# Nanobody variants against a transcription elongation factor

The target is a transcription elongation factor from Acetobacteraceae: MSRAFVSEEAEENRASAVPERPVSAHPNLVTPNGLALIDSALASAQAALADTASDDTVRPRRLRDLRYWQARRATAMPIEARTSAPDEVVFGVLVTVKRGRTTSHFRIVGEDEADPAQGLLSYISPLAAALLGAEAGETVEIEGREPVQVLAIDV

Starting nanobody binder, numbered sequentially along its chain: QVQLQESGGGLVQAGGSLRLSCTTSGFTRRLYVMSWFRQAPGEEREFVGEIMTNVGITRYADSVKGRFTISRDNAKNTFYLQMNSLKTEDTAVYYCARKPFESFGSPTDDADPWGQGTQVTVSS

Backbone model:
């Protein structure tokens, strides 16, 4: 089998095996850290592709990752960091909440920065949607869940 | 009942300024888009500008960019459309309308509810 046939078969197998990474249709709000994260991910995807031979079996995955981060960077809507705590929950703030007997701290962030294990809550999540606009002392409800009380809003 | 009421329309000379108000009541959703539209006689309703609440991002139609500004009052129940450097082409009935936050920047017209409108007339 010629090199052309092996390369062509490898490309077809790569393309058929790599699922597309969906790009969110929601407004792409980003904190300063979220924008830096997207810029870093885009640069990493570009570097990874630049190191890839055209017949490398990983190339379709690296092209997919590049398409994803290009789309995220292109649609990013940067939101400036706040210098003081607002009177209500807005994008980018740190919120202290109480649910039942549990107290938690969340920062309202963009989709790519979201990491629930680190207290980074996507602004499109049901919890964030309920919290946005609430004031300290206010209780908000989420369908099928215990009520959530806002204890504090910080920068 | 979610309700919107526009006010502040009137007659103004070209080059002048006018501020419209959109008063909201009965809103339970906190993240949404407030949009301004206008309609001249015999024409289709056209987008003017919009603001995503609690984020503060705005966008404007090219025809009004740099002349019109959307803002919100401290009590969070009134939105303003500040119109500067008015032209006779700005003559129309102006409406405010609520959209889901997902529709910010979208050409999809899924606004509900609408205000009843306020007339702006710009004389030469």
């Amino acid at each position: 089998m010629s090199r052309a046939f092996v390369s062509e078969e490898a490309e077809e197998n790569r393309a058929s095996a790599v699922p597309e990474r969906p790009v969110s249709a929601h407004p792409n709000l980003v904190t300063p850290n979220g924008l830096a994260l997207i810029d870093s991910a885009l640069a990493s995807a570009q570097a990874a592709l630049a190191d890839t031979a055209s017949d490398d079996t990983v190339r379709p995955r690296r092209l997919r990752d590049l398409r994803y981060w290009q789309a995220r960077r292109a649609t990013a809507m940067p939101i400036e960091a706040r210098t003081s705590a607002p009177d209500e929950v807005v994008f980018g703030v740190l919120v202290t909440v109480k649910r039942g007997r549990t107290t938690s701290h969340f920062r309202i962030v963009g989709e790519d920065e979201a990491d629930p294990a680190q207290g980074l809550l996507s602004y499109i999540s049901p919890l964030a949607a309920a919290l946005l606009g609430a004031e300290a002392g206010e209780t908000v409800e989420i369908e099928g869940r215990e009520p959530v009380q806002v204890l504090a809003i910080d920068v | 009942q979610v309700q919107l009421q526009e006010s502040g329309g009137g007659l103004v000379q070209a080059g002048g300024s006018l501020r419209l108000s959109c008063t909201t009541s009965g809103f339970t959703r906190r993240l949404y888009v407030m949009s301004w539209f206008r309609q001249a006689p015999g024409e289709e309703r056209e987008f003017v500008g919009e603001i995503m609440t609690n984020v503060g991002i705005t966008r404007y139609a090219d025809s009004v960019k740099g002349r019109f500004t959307i803002s919100r009052d401290n009590a969070k129940n009134t939105f303003y459309l500040q119109m500067n450097s008015l032209k006779t082409e700005d003559t129309a009935v102006y409406y405010c309308a609520r959209k889901p936050f997902e529709s910010f920047g979208s050409p999809t017209d899924d606004a509900d509810p609408w205000g009843q409108g306020t007339q702006v007339t710009v004389s030469s």

Every structure and binding outcome here comes from a computed prediction of the interface, and none is measured.

## Binder CDR3 near target H26, P27 and M77

Would mutating E to Y at position 102 likely compromise the binder's hold on the target? Unlikely; the predicted hold stays about the same. The glutamate rests against target H26, whereas tyrosine only grazes target A25, H26 and P27. Binder I57 also loses its packing against target M77 and I79. The ring brings no evident benefit, so E102 stays.

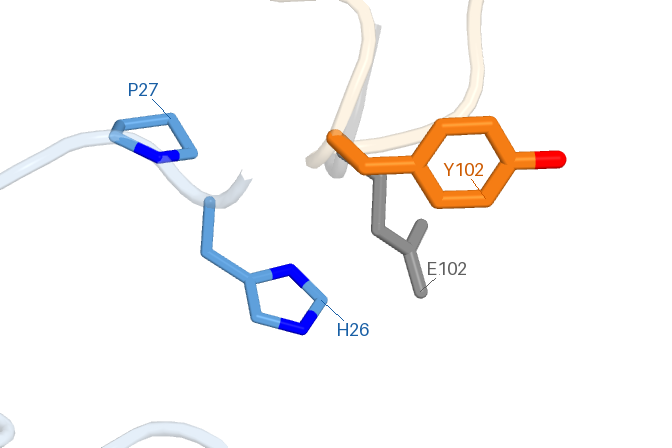
E to Y at position 102 beside target H26 and P27, with the old side chain gray, the new one orange and target residues blue. Each close-up shows one of several predicted models, with close polar atoms joined by dashes; only those that persist from model to model count as bonds in the text.

What is the call on F to V at position 104: keep, cut or indifferent? Indifferent; predicted binding is flat. Phenylalanine lies against target M77, while valine meets target P27. Binder M52 picks up target M77, and binder F101 leaves target I124. These exchanges may roughly cancel, and F104 stays.

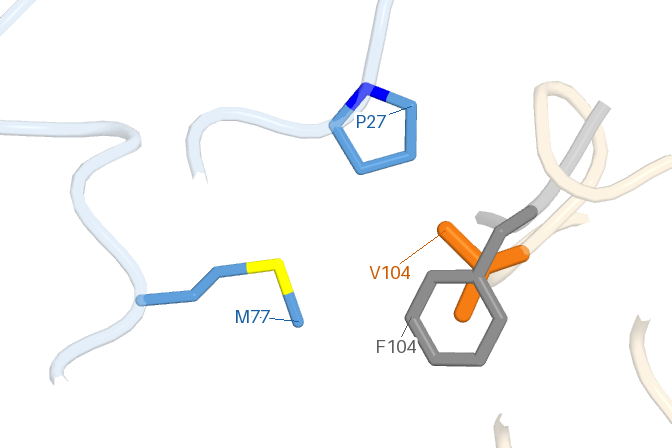
F to V at position 104, with target P27 and M77.

## Hydrophobic and polar contacts across the binder's loops

Is I to M at position 57, in CDR2, a help, a hindrance or neither? A hindrance to predicted binding. Isoleucine sits against target M77 and I79, but the methionine variant cannot be placed reliably. Both residues are hydrophobic, so isoleucine's branched, less flexible shape may be what matters.

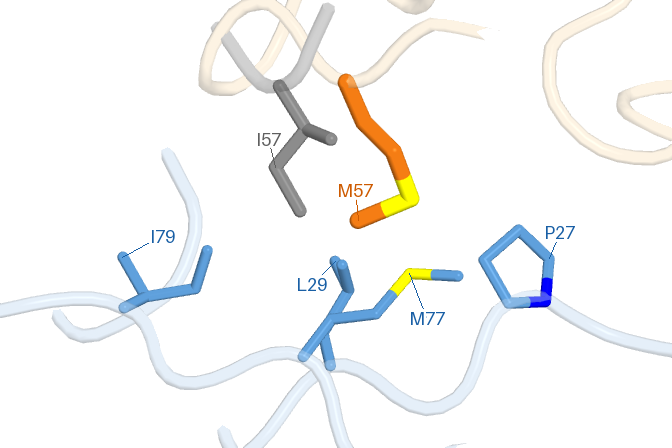
I to M at position 57, with target P27, L29, M77 and I79.

If L to D at position 31, in CDR1, were the only difference from the best design so far, would binding remain the same? No, it is predicted to decrease. Leucine touches target Y123 and L132, while the variant's placement is uncertain. A carboxylate probably pays too much to shed water beside these largely nonpolar groups.

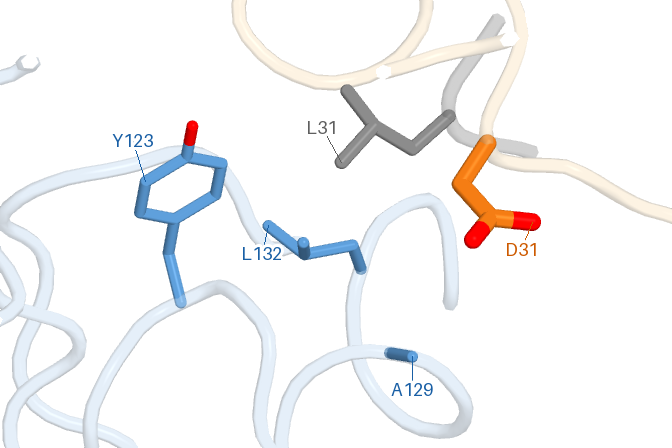
L to D at position 31, with target Y123, A129 and L132.

Suppose you are considering ordering the variant with F to D at position 104: does it bind better or worse than the best design so far? Worse; predicted binding drops. The ring that meets target M77 is gone, and no dependable arrangement emerges. Since valine is tolerated, charge is a likelier cause than smaller size.

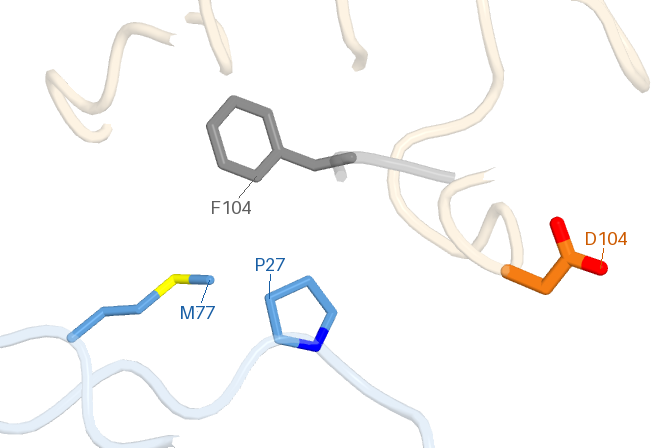
F to D at position 104, overlaid on the earlier design's pose, with target P27 and M77.

Would N to D at position 54, in CDR2, make a stronger or a weaker candidate? Weaker, the prediction suggests. Asparagine forms a hydrogen bond with target E88. The variant's contacts are uncertain, but aspartate lacks the amide donor and would plausibly repel that glutamate. The starting design remains the best so far.

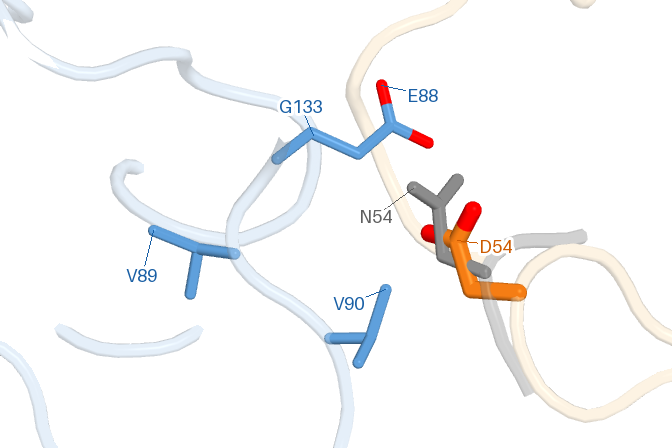
N to D at position 54, with target E88, V89, V90 and G133.

## Binder CDR3 around target P27

Would F to W at position 104 likely loosen the binder's hold? Unlikely; the hold is predicted to tighten. The side chain's packing shifts from target M77 to P27, and binder N54 gains a backbone-to-backbone hydrogen bond with target F91. Binder I57 eases away from target M77 and I79. The broad indole may suit this nonpolar patch, though the new hydrogen bond could also contribute. W104 is carried forward.

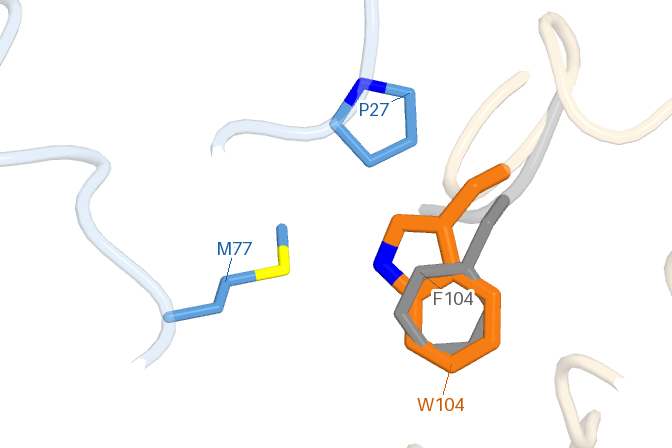
F to W at position 104, with target P27 and M77.

Keep, cut or indifferent: which fits F to P at position 101? Keep; predicted binding improves. Phenylalanine contacts target Y123 and I124, whereas proline settles against target P27. Binder W104 gives up that contact, and binder E102 gains a hydrogen bond to target H26. Proline restricts the backbone and may hold CDR3 in a shape that favors this bond. P101 joins W104 in the best design so far.

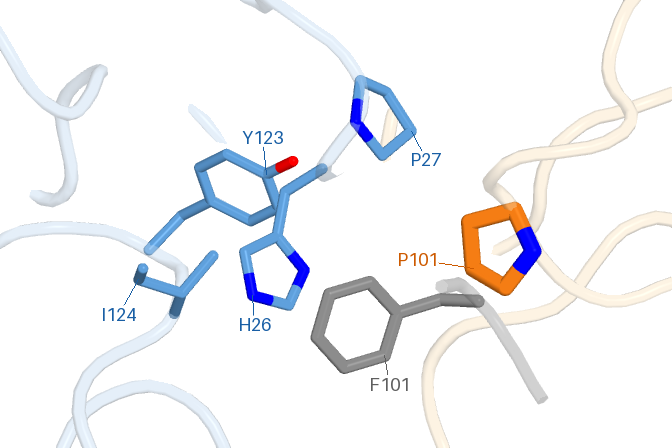
F to P at position 101, with target H26, P27, Y123 and I124.

## Binder CDR1 and CDR2 near target I79, E88 and L132

What is the verdict on I to S at position 57: help, hindrance or neither? A large hindrance, by prediction. Isoleucine now only brushes target M77 and I79, and serine brushes I79 alone. Elsewhere, binder M52 leaves target P27, and binder N54 and E102 lose their hydrogen bonds to target E88 and H26.

A backbone hydrogen bond between binder V55 and target R82 appears, as do salt bridges from binder K76 to target E88 and E135, but these do not compensate. Isoleucine may help seat the binder despite its light contact.

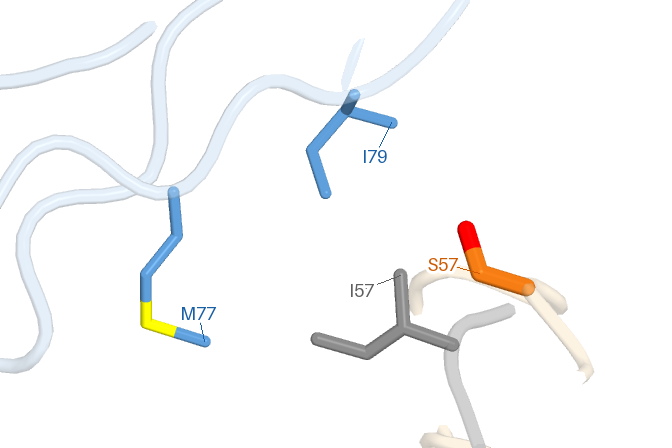
I to S at position 57, with target M77 and I79.

With L to W at position 31 as the only mutation, would binding remain the same? No, it is expected to fall. In the best design so far, leucine leans on target Y123. Tryptophan also reaches target I124, A129 and L132, and binder W104 regains target P27, but binder E102 loses its hydrogen bond to target H26. The extra bulk may disturb the fit of CDR3.

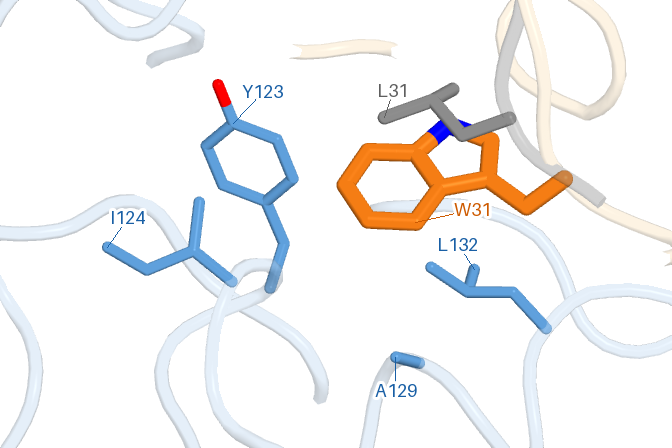
L to W at position 31, with target Y123, I124, A129 and L132.

Before ordering the variant with N to L at position 54, should you expect better or worse binding? Far better, according to the prediction. Asparagine hydrogen-bonds to target E88 and touches target L132. Leucine gives up that bond and nestles among target E88, V90, L132 and G133, keeping the backbone hydrogen bond with target F91. Nonpolar packing appears to be worth more here than a polar side-chain contact. L54 is carried forward with P101 and W104.

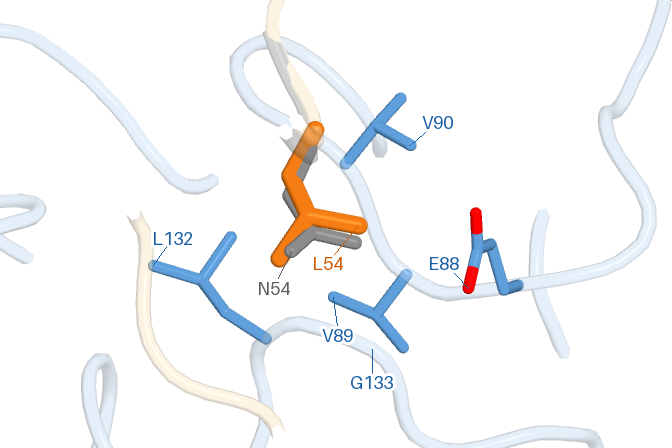
N to L at position 54, with target E88, V90, L132 and G133.

Does R to G at position 30 give a stronger or a weaker candidate? Neither; predicted binding is about equivalent. Arginine has no consistent target contact, and glycine merely skims target L132, while binder R29 comes to rest against target G133. The side chain at position 30 seems to contribute little, and R30 stays.

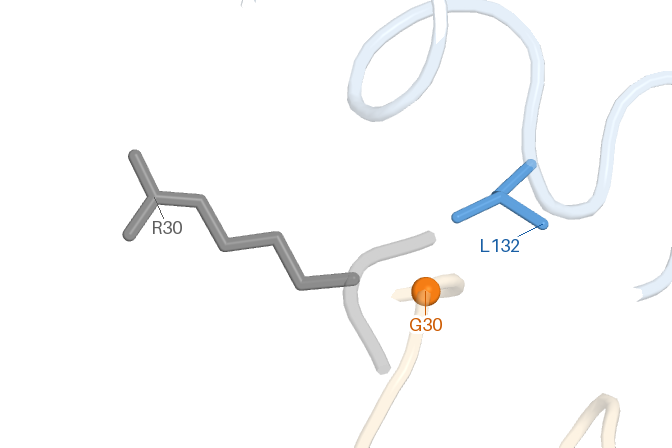
R to G at position 30, with target L132.

## The binder's loops from target P27 to G133

Is P to W at position 101 likely to compromise the hold on the target? Yes, the predicted hold weakens greatly. Proline meets target P27, while tryptophan spreads over target H26, P27, Y123 and I124. However, binder I57 loses target I79, binder K76 its salt bridge with target D87, and binder E102 its hydrogen bond to target H26. With both tested aromatics trailing proline, loop shape probably matters more than reach.

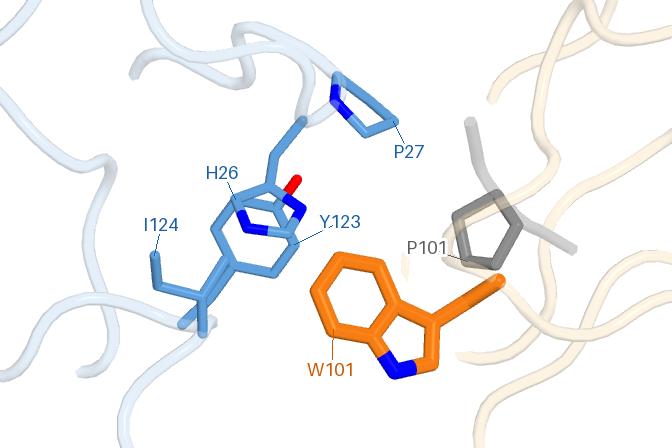
P to W at position 101, with target H26, P27, Y123 and I124.

How would you call L to K at position 54: keep, cut or indifferent? Cut; predicted binding worsens sharply. Lysine forms a salt bridge with target E88 and retains the contacts with target F91, L132 and G133. It loses leucine's packing against target E88 and V90, and binder K76 also stops packing against target E88. The salt bridge probably cannot repay the lost packing and the cost of partly burying a charge.

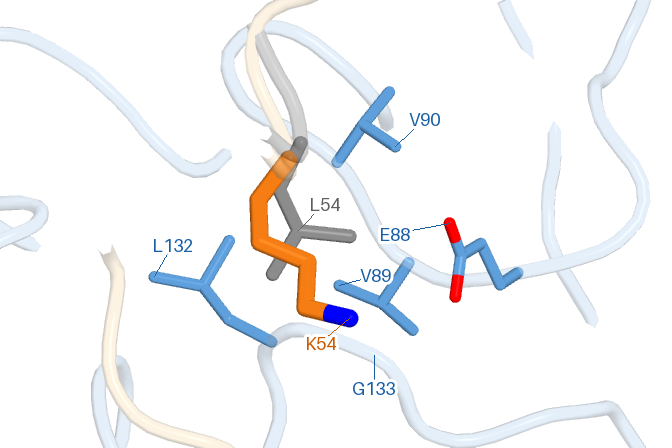
L to K at position 54, with target E88, V90, L132 and G133.

Does L to Y at position 31 help binding, hinder it or do neither? It greatly hinders predicted binding. Tyrosine keeps leucine's contact with target Y123 and adds target L132, while binder I57 switches from target I79 to M77. The hydrogen bonds from binder L54 to target F91 and binder E102 to target H26 disappear. As with tryptophan, a ring here seems to unsettle other loops.

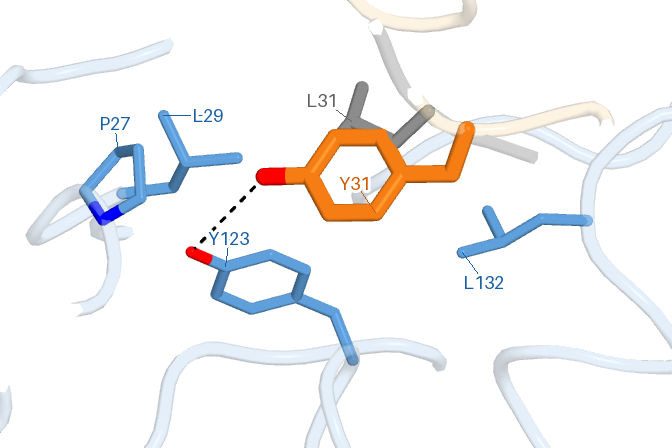
L to Y at position 31, with target P27, L29, Y123 and L132.

If only R to M at position 29, in CDR1, separated a variant from the best design so far, would binding be unchanged? No, it is predicted to fall steeply. Arginine has no steady partner on the target, and the variant has no trustworthy placement, so the contacts do not explain the loss.

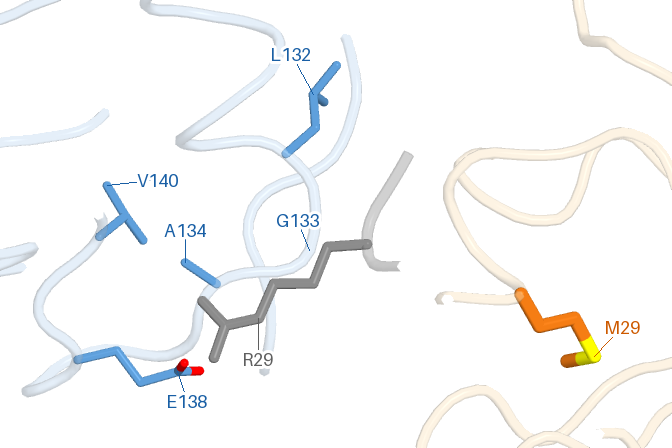
R to M at position 29, overlaid on the earlier design's pose, with target L132, G133 and E138.

If you ordered the variant with R to I at position 29, would it bind better or worse than the best design so far? Far worse, by prediction. Again no lasting arginine contact is removed, and the variant's position is unresolved. Arginine may support the loop's shape or supply useful charge, but this is conjecture.

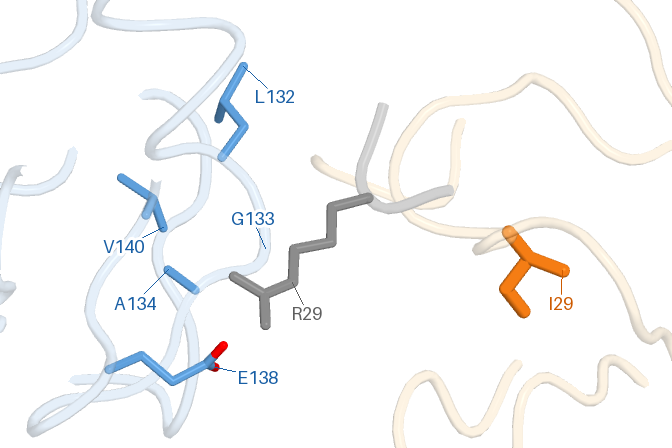
R to I at position 29, overlaid on the earlier design's pose, with target L132, G133 and E138.

Is the variant with L to S at position 54 a stronger or a weaker candidate? Weaker, as modelled. Serine keeps the backbone hydrogen bond with target F91 and the contact with target L132, and adds a hydrogen bond to the backbone of target G133. Binder R30 gains target L132, while binder E102 loses target P27. Leucine's packing against target E88, V90 and G133 is gone, suggesting that serine underfills the site.

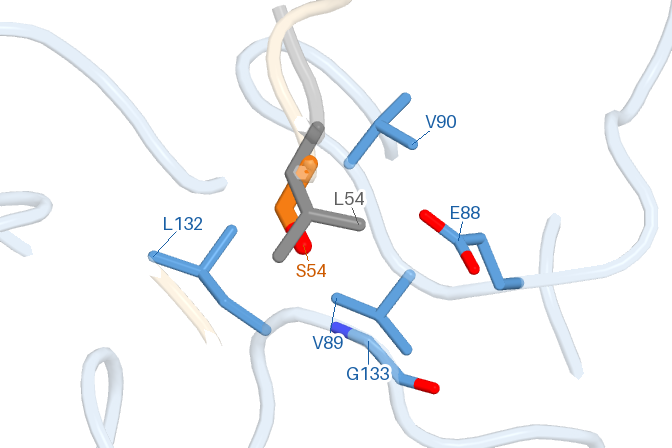
L to S at position 54, with target E88, V90, L132 and G133.

## The whole interface

The best design overall carries N to L at position 54, F to P at position 101 and F to W at position 104. It has a confidently modelled interface and is predicted to bind far better than the start.

Its sequence is: QVQLQESGGGLVQAGGSLRLSCTTSGFTRRLYVMSWFRQAPGEEREFVGEIMTLVGITRYADSVKGRFTISRDNAKNTFYLQMNSLKTEDTAVYYCARKPPESWGSPTDDADPWGQGTQVTVSS

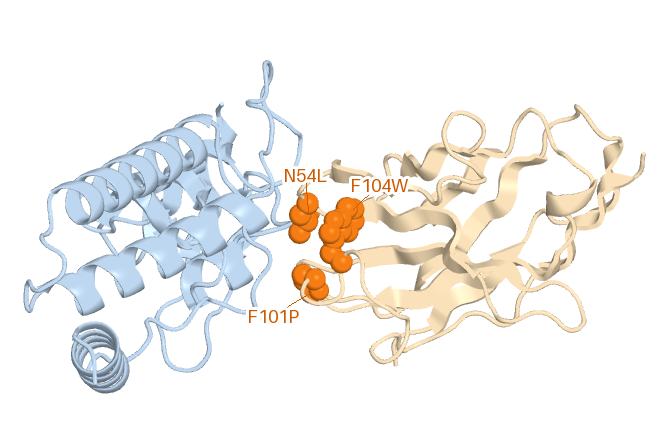
The final complex, with the target pale blue, the binder pale orange and side chains that differ from the start as orange spheres.

The predictions favor well-fitted nonpolar side chains against this target's loops. Binder position 54 does best with leucine, which lies among target E88, V90, L132 and G133 while its backbone bonds to target F91. Position 57 favors isoleucine against target I79, and position 31 leucine against target Y123. In CDR3, proline is preferred at 101, against target P27, and tryptophan at 104, which meets target M77 in the final complex.

Binder E102 hydrogen-bonds to target H26, a bond missing from several variants with weaker predicted binding. Binder M52 and V55 add nonpolar contacts, and framework K76 forms salt bridges with target D87 and E88, though no variant tests these three positions.

In the binder, the predictions argue against aspartate at 31, 54 or 104, lysine or serine at 54, methionine or serine at 57, and large aromatics at 31 or 101. They also disfavor hydrophobic replacements for R29. A broader local contact or a new salt bridge can still come with weaker predicted binding when contacts in the other loops give way.